The target is a four-helix bundle protein from the Patescibacteria group: MTIPSQVTSYKKLQLYQKARLLVLKTYQITSLYPKSELYSLVPQMRRSAMSVLANIVEGYSKESAPEYARFLTISIGSITELEVYLDISLDLGYLSKDKLDKMNTIIIEVKRLLYGSRKRAREKISIK

The starting binder is a 63-residue minibinder: MEKRKPTLEEFKEIFSEAIIEAAMRGGESEEVRAITLKWIDLNGLKITPEEFEESVYKFAEFI

Co-folded model of the target and the binder:
């Protein structure tokens, strides 16, 4: 079954919508971090979040199951990196436990969708 | 000639698209602010640095 391609069709994906939310929340929480992190931890966290979103979009736009799976793997690496930064943020006192829990709720959903979407893409590669 | 601050709805639209644009240009987080400010200006609007940071924070609260 071939699904029609459109420039903006990725916006209908739950994966896209949740990853977009993750990016926006990452920008919000890192705006509260100490100025000493403005050129270190903050841009690293924001870059990781953006990479999750960007690789979803780029992979989806290729209209190719092998390419989609490959780019989703990159997104999985990026969200894992963001998780590490969030844990460090808690340990350093930059992020409250309550806000970390809210971020983790979003991350769990995005990871579920990332792994599920990658599994489906890989299954298409196996089917001839 | 006086420009006004964008509404939260206007900021949400511009900021969200700026994130996507920055990601497509190479994913550099520092570009998001510059793109957002450029597009705010192109829409005949004006925002201070303090208002920008507050808008980012408030925008995330409404999602």

The site is a helical surface where the target's Val23, Leu24, Tyr27, Met50 and Leu53 offer hydrophobic packing, bordered by its basic Lys11, Arg20, Lys25, Arg46 and Arg47. The binder meets it with three helices and a loop. Each design below modifies the template, meaning the best binder so far. All structures and effects on binding come from computation, not from experiment.

The modeled complex suggests that p.Phe15Trp with p.Ile19Met, both in helix 1, loosens binding compared with the starting template. There, Phe15 rests against target Leu24 and Tyr27, and Ile19 against target Val23 and Leu24. The variant has no reliable pose, and the effects of the two changes can't be separated.

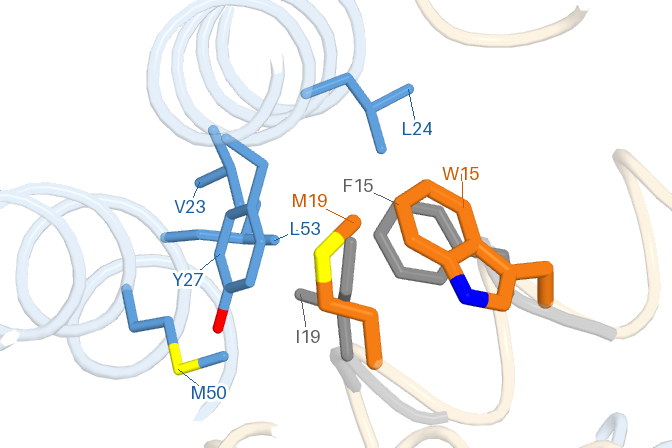
Changes p.Phe15Trp and p.Ile19Met, with old side chains in gray, new ones in orange, and target residues including Val23, Leu24 and Tyr27 in blue. Throughout, dashed lines are the polar contacts of just the one model drawn; some don't hold up in repeat predictions, and the text doesn't count them.

Per the model, p.Ile19Phe alone probably lowers affinity. A rigid ring replaces the branched side chain that meets target Val23 and Leu24. It may be too bulky, though the binder can't be placed well enough to tell.

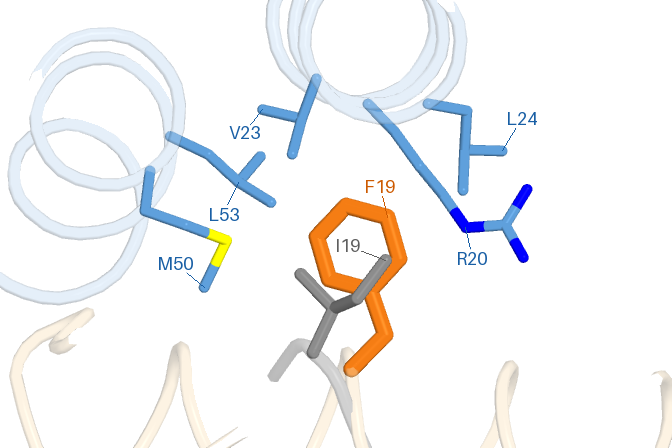
Change p.Ile19Phe with target Val23, Leu24 and Met50.

When p.Ala23Met is introduced into helix 1, predicted binding declines. The Ala23 methyl sits against target Ala54, and such contacts often leave little room. Crowding is plausible, but there is no dependable pose to confirm it.

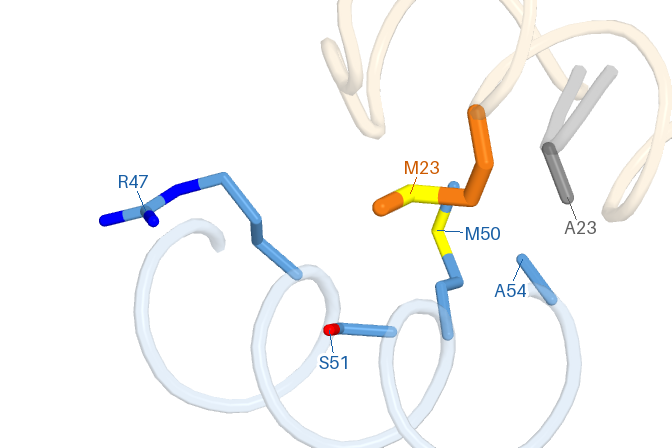
Change p.Ala23Met with target Met50, Ser51 and Ala54.

Relative to the template, p.Ser29Pro greatly strengthens the modeled association. Ser29, at the start of helix 2, has a backbone hydrogen bond with target Tyr27 and touches target Arg46. Proline keeps both and adds packing against target Arg47 and Met50. Elsewhere, Ile20 picks up target Val23, Met24 reaches target Leu53, and Glu30 forms a salt bridge with target Arg47. Proline generally suits the first turn of a helix, so it probably steadies the backbone while supplying nonpolar surface. This design becomes the template.

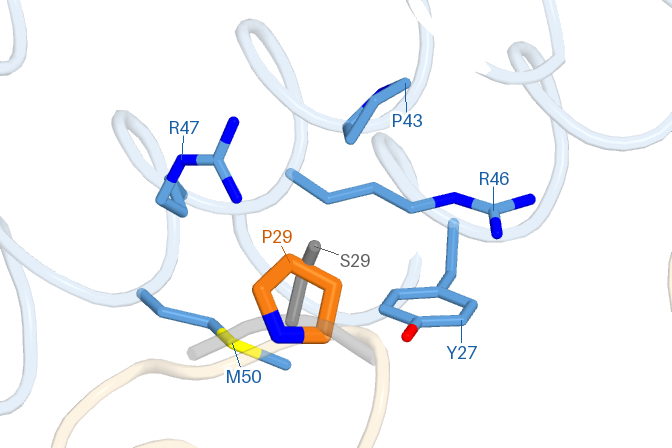
Change p.Ser29Pro with target Tyr27, Arg46, Arg47 and Met50.

Judged against this template, p.Ile19Trp with p.Met24Trp gives a far looser predicted hold. In the template, Ile19 now lies against target Leu24 and Tyr27, and Met24 against target Leu53 and Val57. Two indoles may overfill this face of helix 1, although no trustworthy pose emerges.

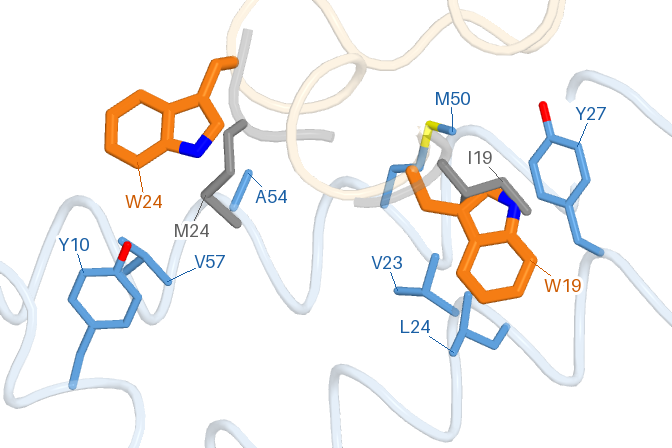
Changes p.Ile19Trp and p.Met24Trp laid onto the earlier pose, with target Leu24, Tyr27 and Val57.

With p.Ile20Val, the binder is expected to bind less tightly. Ile20 reaches from helix 1 to target Arg20, Val23, Leu24 and Leu53, whereas valine only grazes target Tyr16, Arg20 and Leu53. The bridge from Glu30 to target Arg47 also goes. Valine, one carbon smaller, seems unable to fill the space.

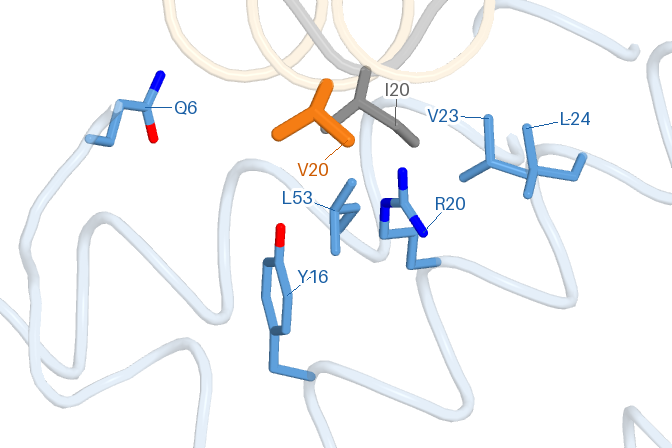
Change p.Ile20Val with target Arg20, Val23, Leu24 and Leu53.

The modeled complex suggests that the same trim next door, p.Ile19Val, loosens binding sharply. Valine keeps target Leu24 and Tyr27 and even adds target Val23, so its own contacts don't explain the drop. Its neighbor Ile20, however, loses target Val23 and Leu24. Since the larger replacements also fare poorly, Ile19 may have the particular shape that seats helix 1.

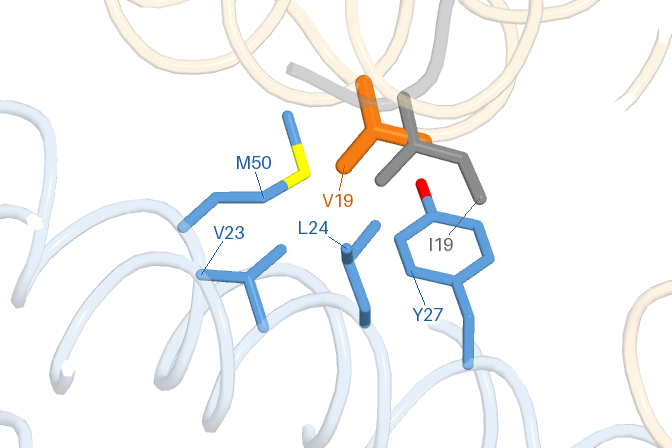
Change p.Ile19Val with target Val23, Leu24 and Tyr27.

Per the model, p.Phe15Arg with p.Ile63Thr probably lowers affinity. Phe15 leans on target Tyr27, while arginine there brings a positive charge close to target Arg46. At the C-terminus, Ile63 contacts target Gln28, Ile29 and Lys99, but threonine merely brushes target Lys102. Repulsion, lost packing or both could be responsible.

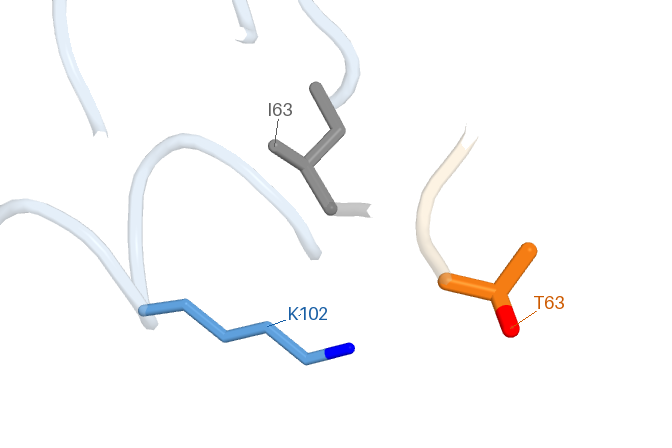
Change p.Ile63Thr with target Lys102, the old binder laid onto the new pose.

When p.Glu17Leu goes into helix 1, predicted binding declines steeply. The template's Glu17 forms a salt bridge with target Arg20, which leucine cannot do. That loss is a likely cause, though the variant's placement is uncertain.

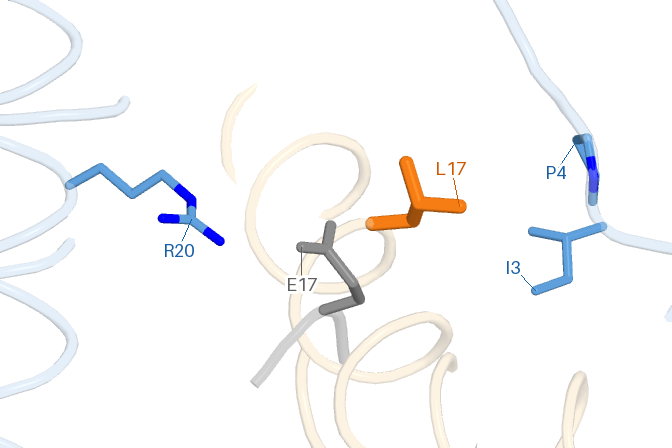
Change p.Glu17Leu with target Ile3, Pro4 and Arg20.

Relative to the template, p.Glu17Ser greatly weakens the computed association. Serine gives up the bridge to target Arg20 and finds no lasting contact. Ser16 hydrogen-bonds to that arginine instead, while Ile20 trades target Val23 and Leu24 for target Tyr16. The bridge may therefore help align the neighboring hydrophobic residues.

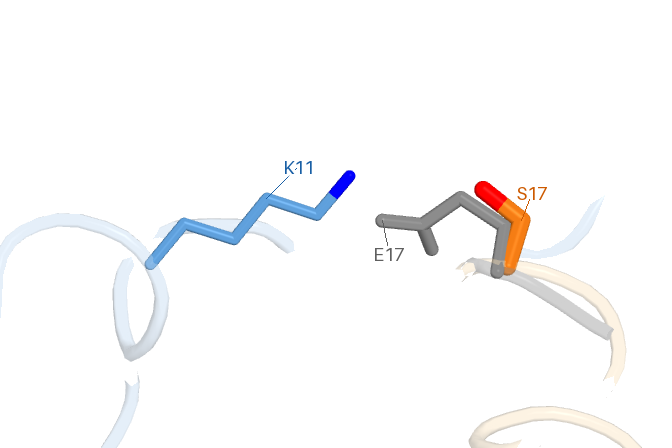
Change p.Glu17Ser with target Lys11, the old binder laid onto the new pose.

Judged against the template, the helix 3 pair p.Val56Gln and p.Ala60Glu has a looser predicted hold. Val56 skims target Ser31, and glutamine makes no stable contact. Ala60 tucks against target Gln28 and Leu32, whereas glutamate only glances off them and target Ser31. The longer polar side chains appear to sacrifice packing without finding partners.

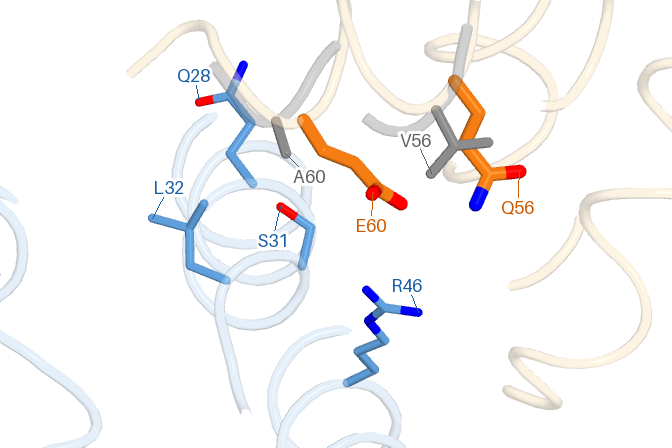
Changes p.Val56Gln and p.Ala60Glu with target Gln28, Ser31 and Leu32.

With p.Val32Lys and p.Phe59Met, the binder is expected to bind much less tightly. Val32 in helix 2 meets target Tyr27, and Phe59 in helix 3 meets target Gln28. Lysine could be unwelcome at a packing position facing a basic site, but without a clear pose or separate variants, that remains a guess.

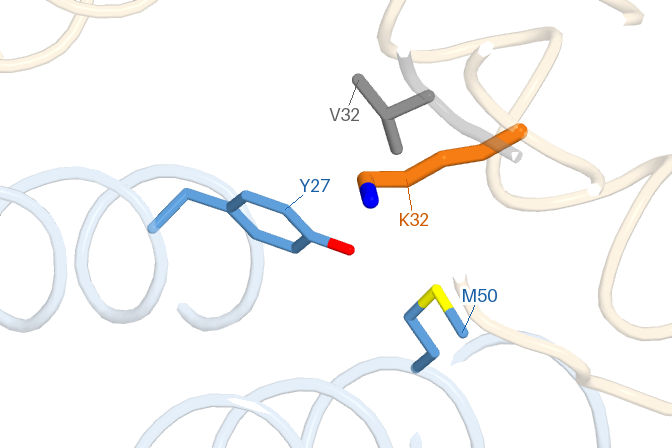
Change p.Val32Lys with target Tyr27 and Met50.

The modeled complex suggests that p.Glu17Gln loosens binding severely. Glutamine is nearly glutamate's shape without the charge, and it holds on to neither target Arg20 nor anything else across the interface. The pose shifts, Ser16 again takes up the arginine, and Ile20 loses target Arg20 and Val23. Together with leucine and serine, this points to the negative charge as what matters at position 17.

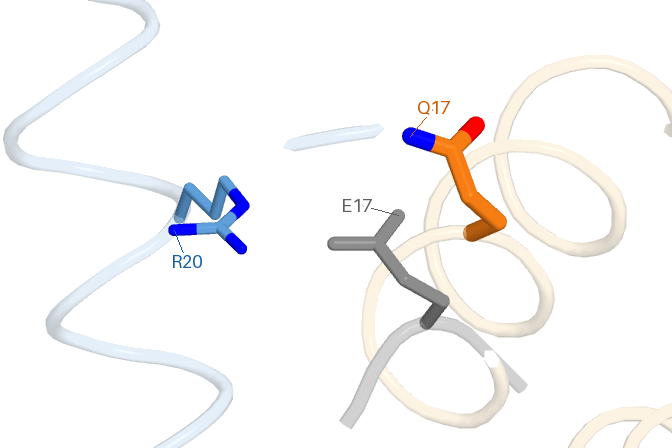
Change p.Glu17Gln with target Arg20.

Per the model, p.Met24Glu with p.Phe59Trp probably boosts affinity. Position 24 leaves target Leu53 and Val57 to lie against target Tyr16 and hydrogen-bond to it. Trp59 keeps phenylalanine's contact with target Gln28, adds a backbone hydrogen bond there, and extends to target Tyr27. A carboxylate suits a tyrosine hydroxyl and an indole offers more surface, so either could account for the gain. Both enter the template.

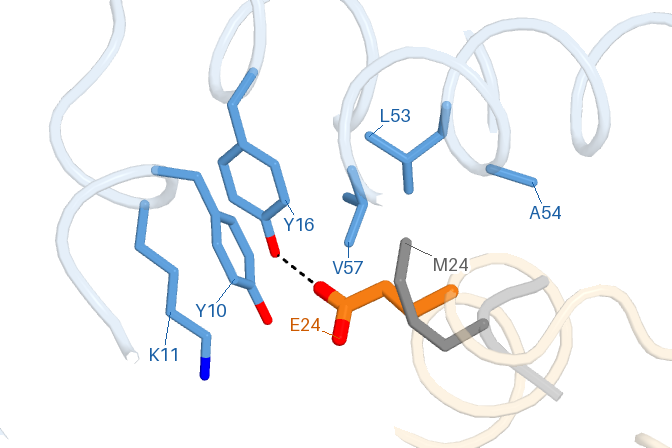
Change p.Met24Glu with target Tyr16, Leu53 and Val57.

When p.Ala60Tyr is introduced, predicted binding falls a long way. Alanine sits against target Gln28 and Leu32, while tyrosine contacts target Leu24, Lys25 and Gln28, with a backbone hydrogen bond to the last. Meanwhile, the backbone hydrogen bonds linking Pro29 to target Tyr27 and Trp59 to target Gln28 disappear, as does Glu24's packing against target Tyr16. The ring seems to make its contacts at the expense of the wider fit.

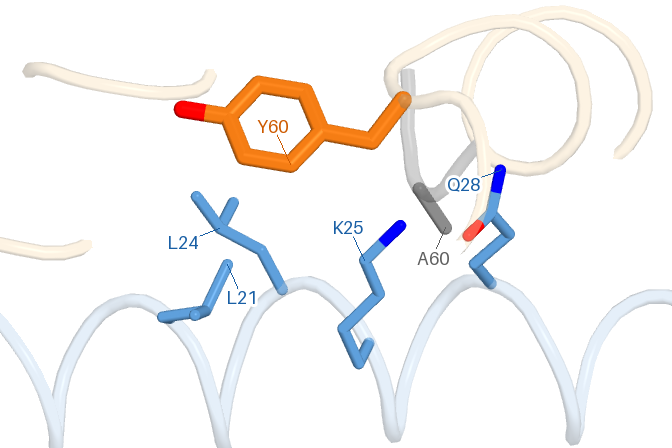
Change p.Ala60Tyr with target Leu24, Lys25 and Gln28, the old binder laid onto the new pose.

Relative to the template, p.Ile20Tyr with p.Tyr57Phe greatly weakens the modeled association. Ile20 nestles among target Arg20, Val23, Leu24 and Leu53, and Tyr57 in helix 3 touches target Leu32. Fitting a phenol into isoleucine's space looks the harsher change, but it isn't isolated and the binding mode is unresolved.

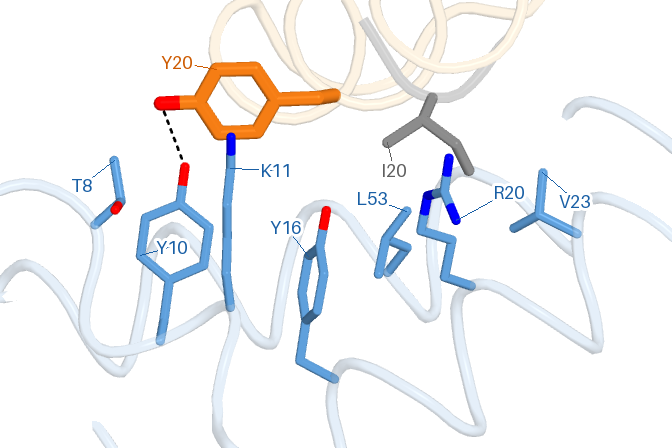
Change p.Ile20Tyr with target Tyr16, Arg20, Val23 and Leu53.

Judged against the template, the p.Phe62Glu variant's predicted hold is firmer. Either side chain, at the end of helix 3, makes only marginal contact with target Gln28. Ile63 gains target Lys99 and Phe15 loses target Tyr27, so the contacts offer no clear explanation. An acid may simply suit the nearby target lysines. Glu62 is carried forward.

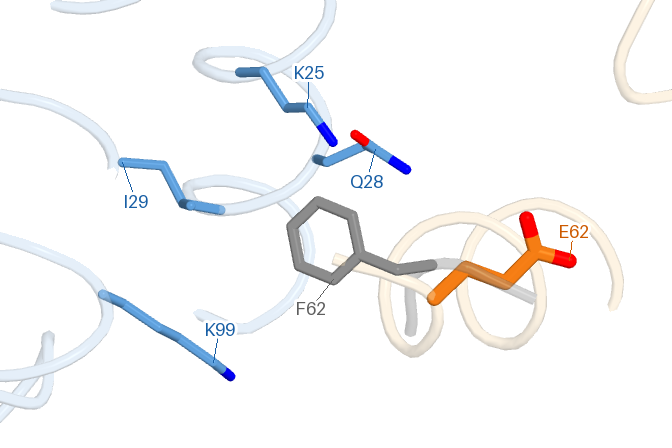
Change p.Phe62Glu with target Lys25, Gln28 and Lys99.

With p.Phe15Tyr and p.Ile63Phe, the binder is expected to bind more tightly. Phe15 has no persistent contact in this template, and tyrosine just reaches target Tyr27. Phe63 retains isoleucine's contacts with target Lys25, Gln28, Ile29 and Lys99 and adds target Lys102 and Met103. The ring plausibly fits among the methionine and the lysines' nonpolar stems, though neither change is tested alone. Both join the template.

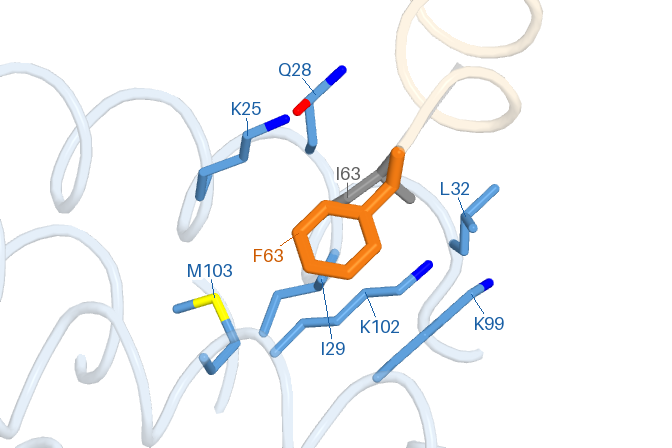
Change p.Ile63Phe with target Ile29, Lys99, Lys102 and Met103.

The modeled complex suggests that p.Phe63His loosens binding. Histidine makes a backbone hydrogen bond with target Lys25 but loses all of phenylalanine's packing. As with threonine earlier, a smaller, more polar side chain seems a poor match for this patch.

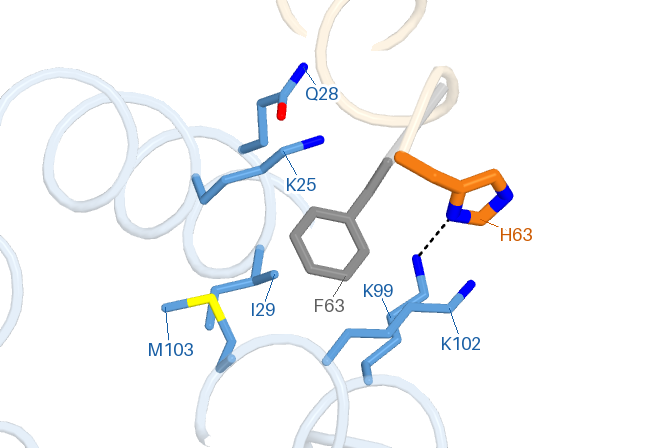
Change p.Phe63His with target Lys25, Ile29, Lys99 and Met103.

The best design overall carries p.Phe15Tyr, p.Met24Glu, p.Ser29Pro, p.Phe59Trp, p.Phe62Glu and p.Ile63Phe. Its interface is modeled with confidence, and its predicted binding is far better than the starting binder's.

Its sequence is: MEKRKPTLEEFKEIYSEAIIEAAERGGEPEEVRAITLKWIDLNGLKITPEEFEESVYKWAEEF

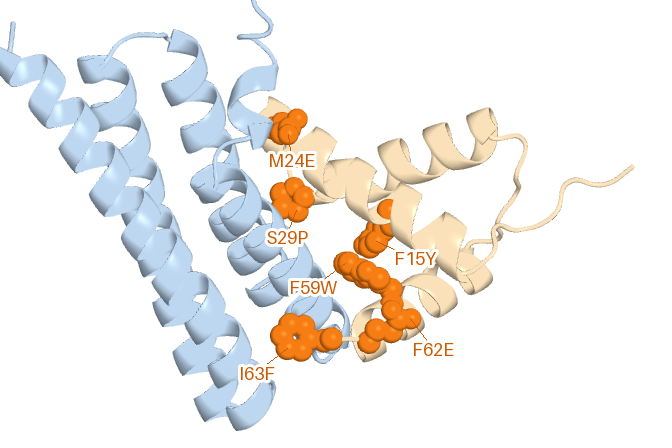
The final complex, with the target in pale blue, the binder in pale orange, and side chains that differ from the start as orange spheres.

For this target, the predictions favor a closely fitted hydrophobic center on helix 1, with isoleucine at binder positions 19 and 20 covering target Val23, Leu24, Tyr27 and Leu53. Around it they favor acids: Glu17 above all, paired with target Arg20, while Glu28 and Glu30 engage target Arg47. Proline at 29, against target Arg46, Arg47 and Met50, gives the largest predicted gain.

Toward the C-terminus, they favor glutamate at 62 and a large nonpolar ring at 63, reaching target Ile29 and Met103. Trp59 against target Tyr27 and Gln28, and Glu24 against target Tyr16, are supported only as a pair.

The predictions argue against shrinking or enlarging either central isoleucine, neutralizing Glu17, putting bulk in place of Ala23 or Ala60, and making position 63 polar. New positive charges facing this basic site also look unfavorable, though that evidence comes only from paired changes.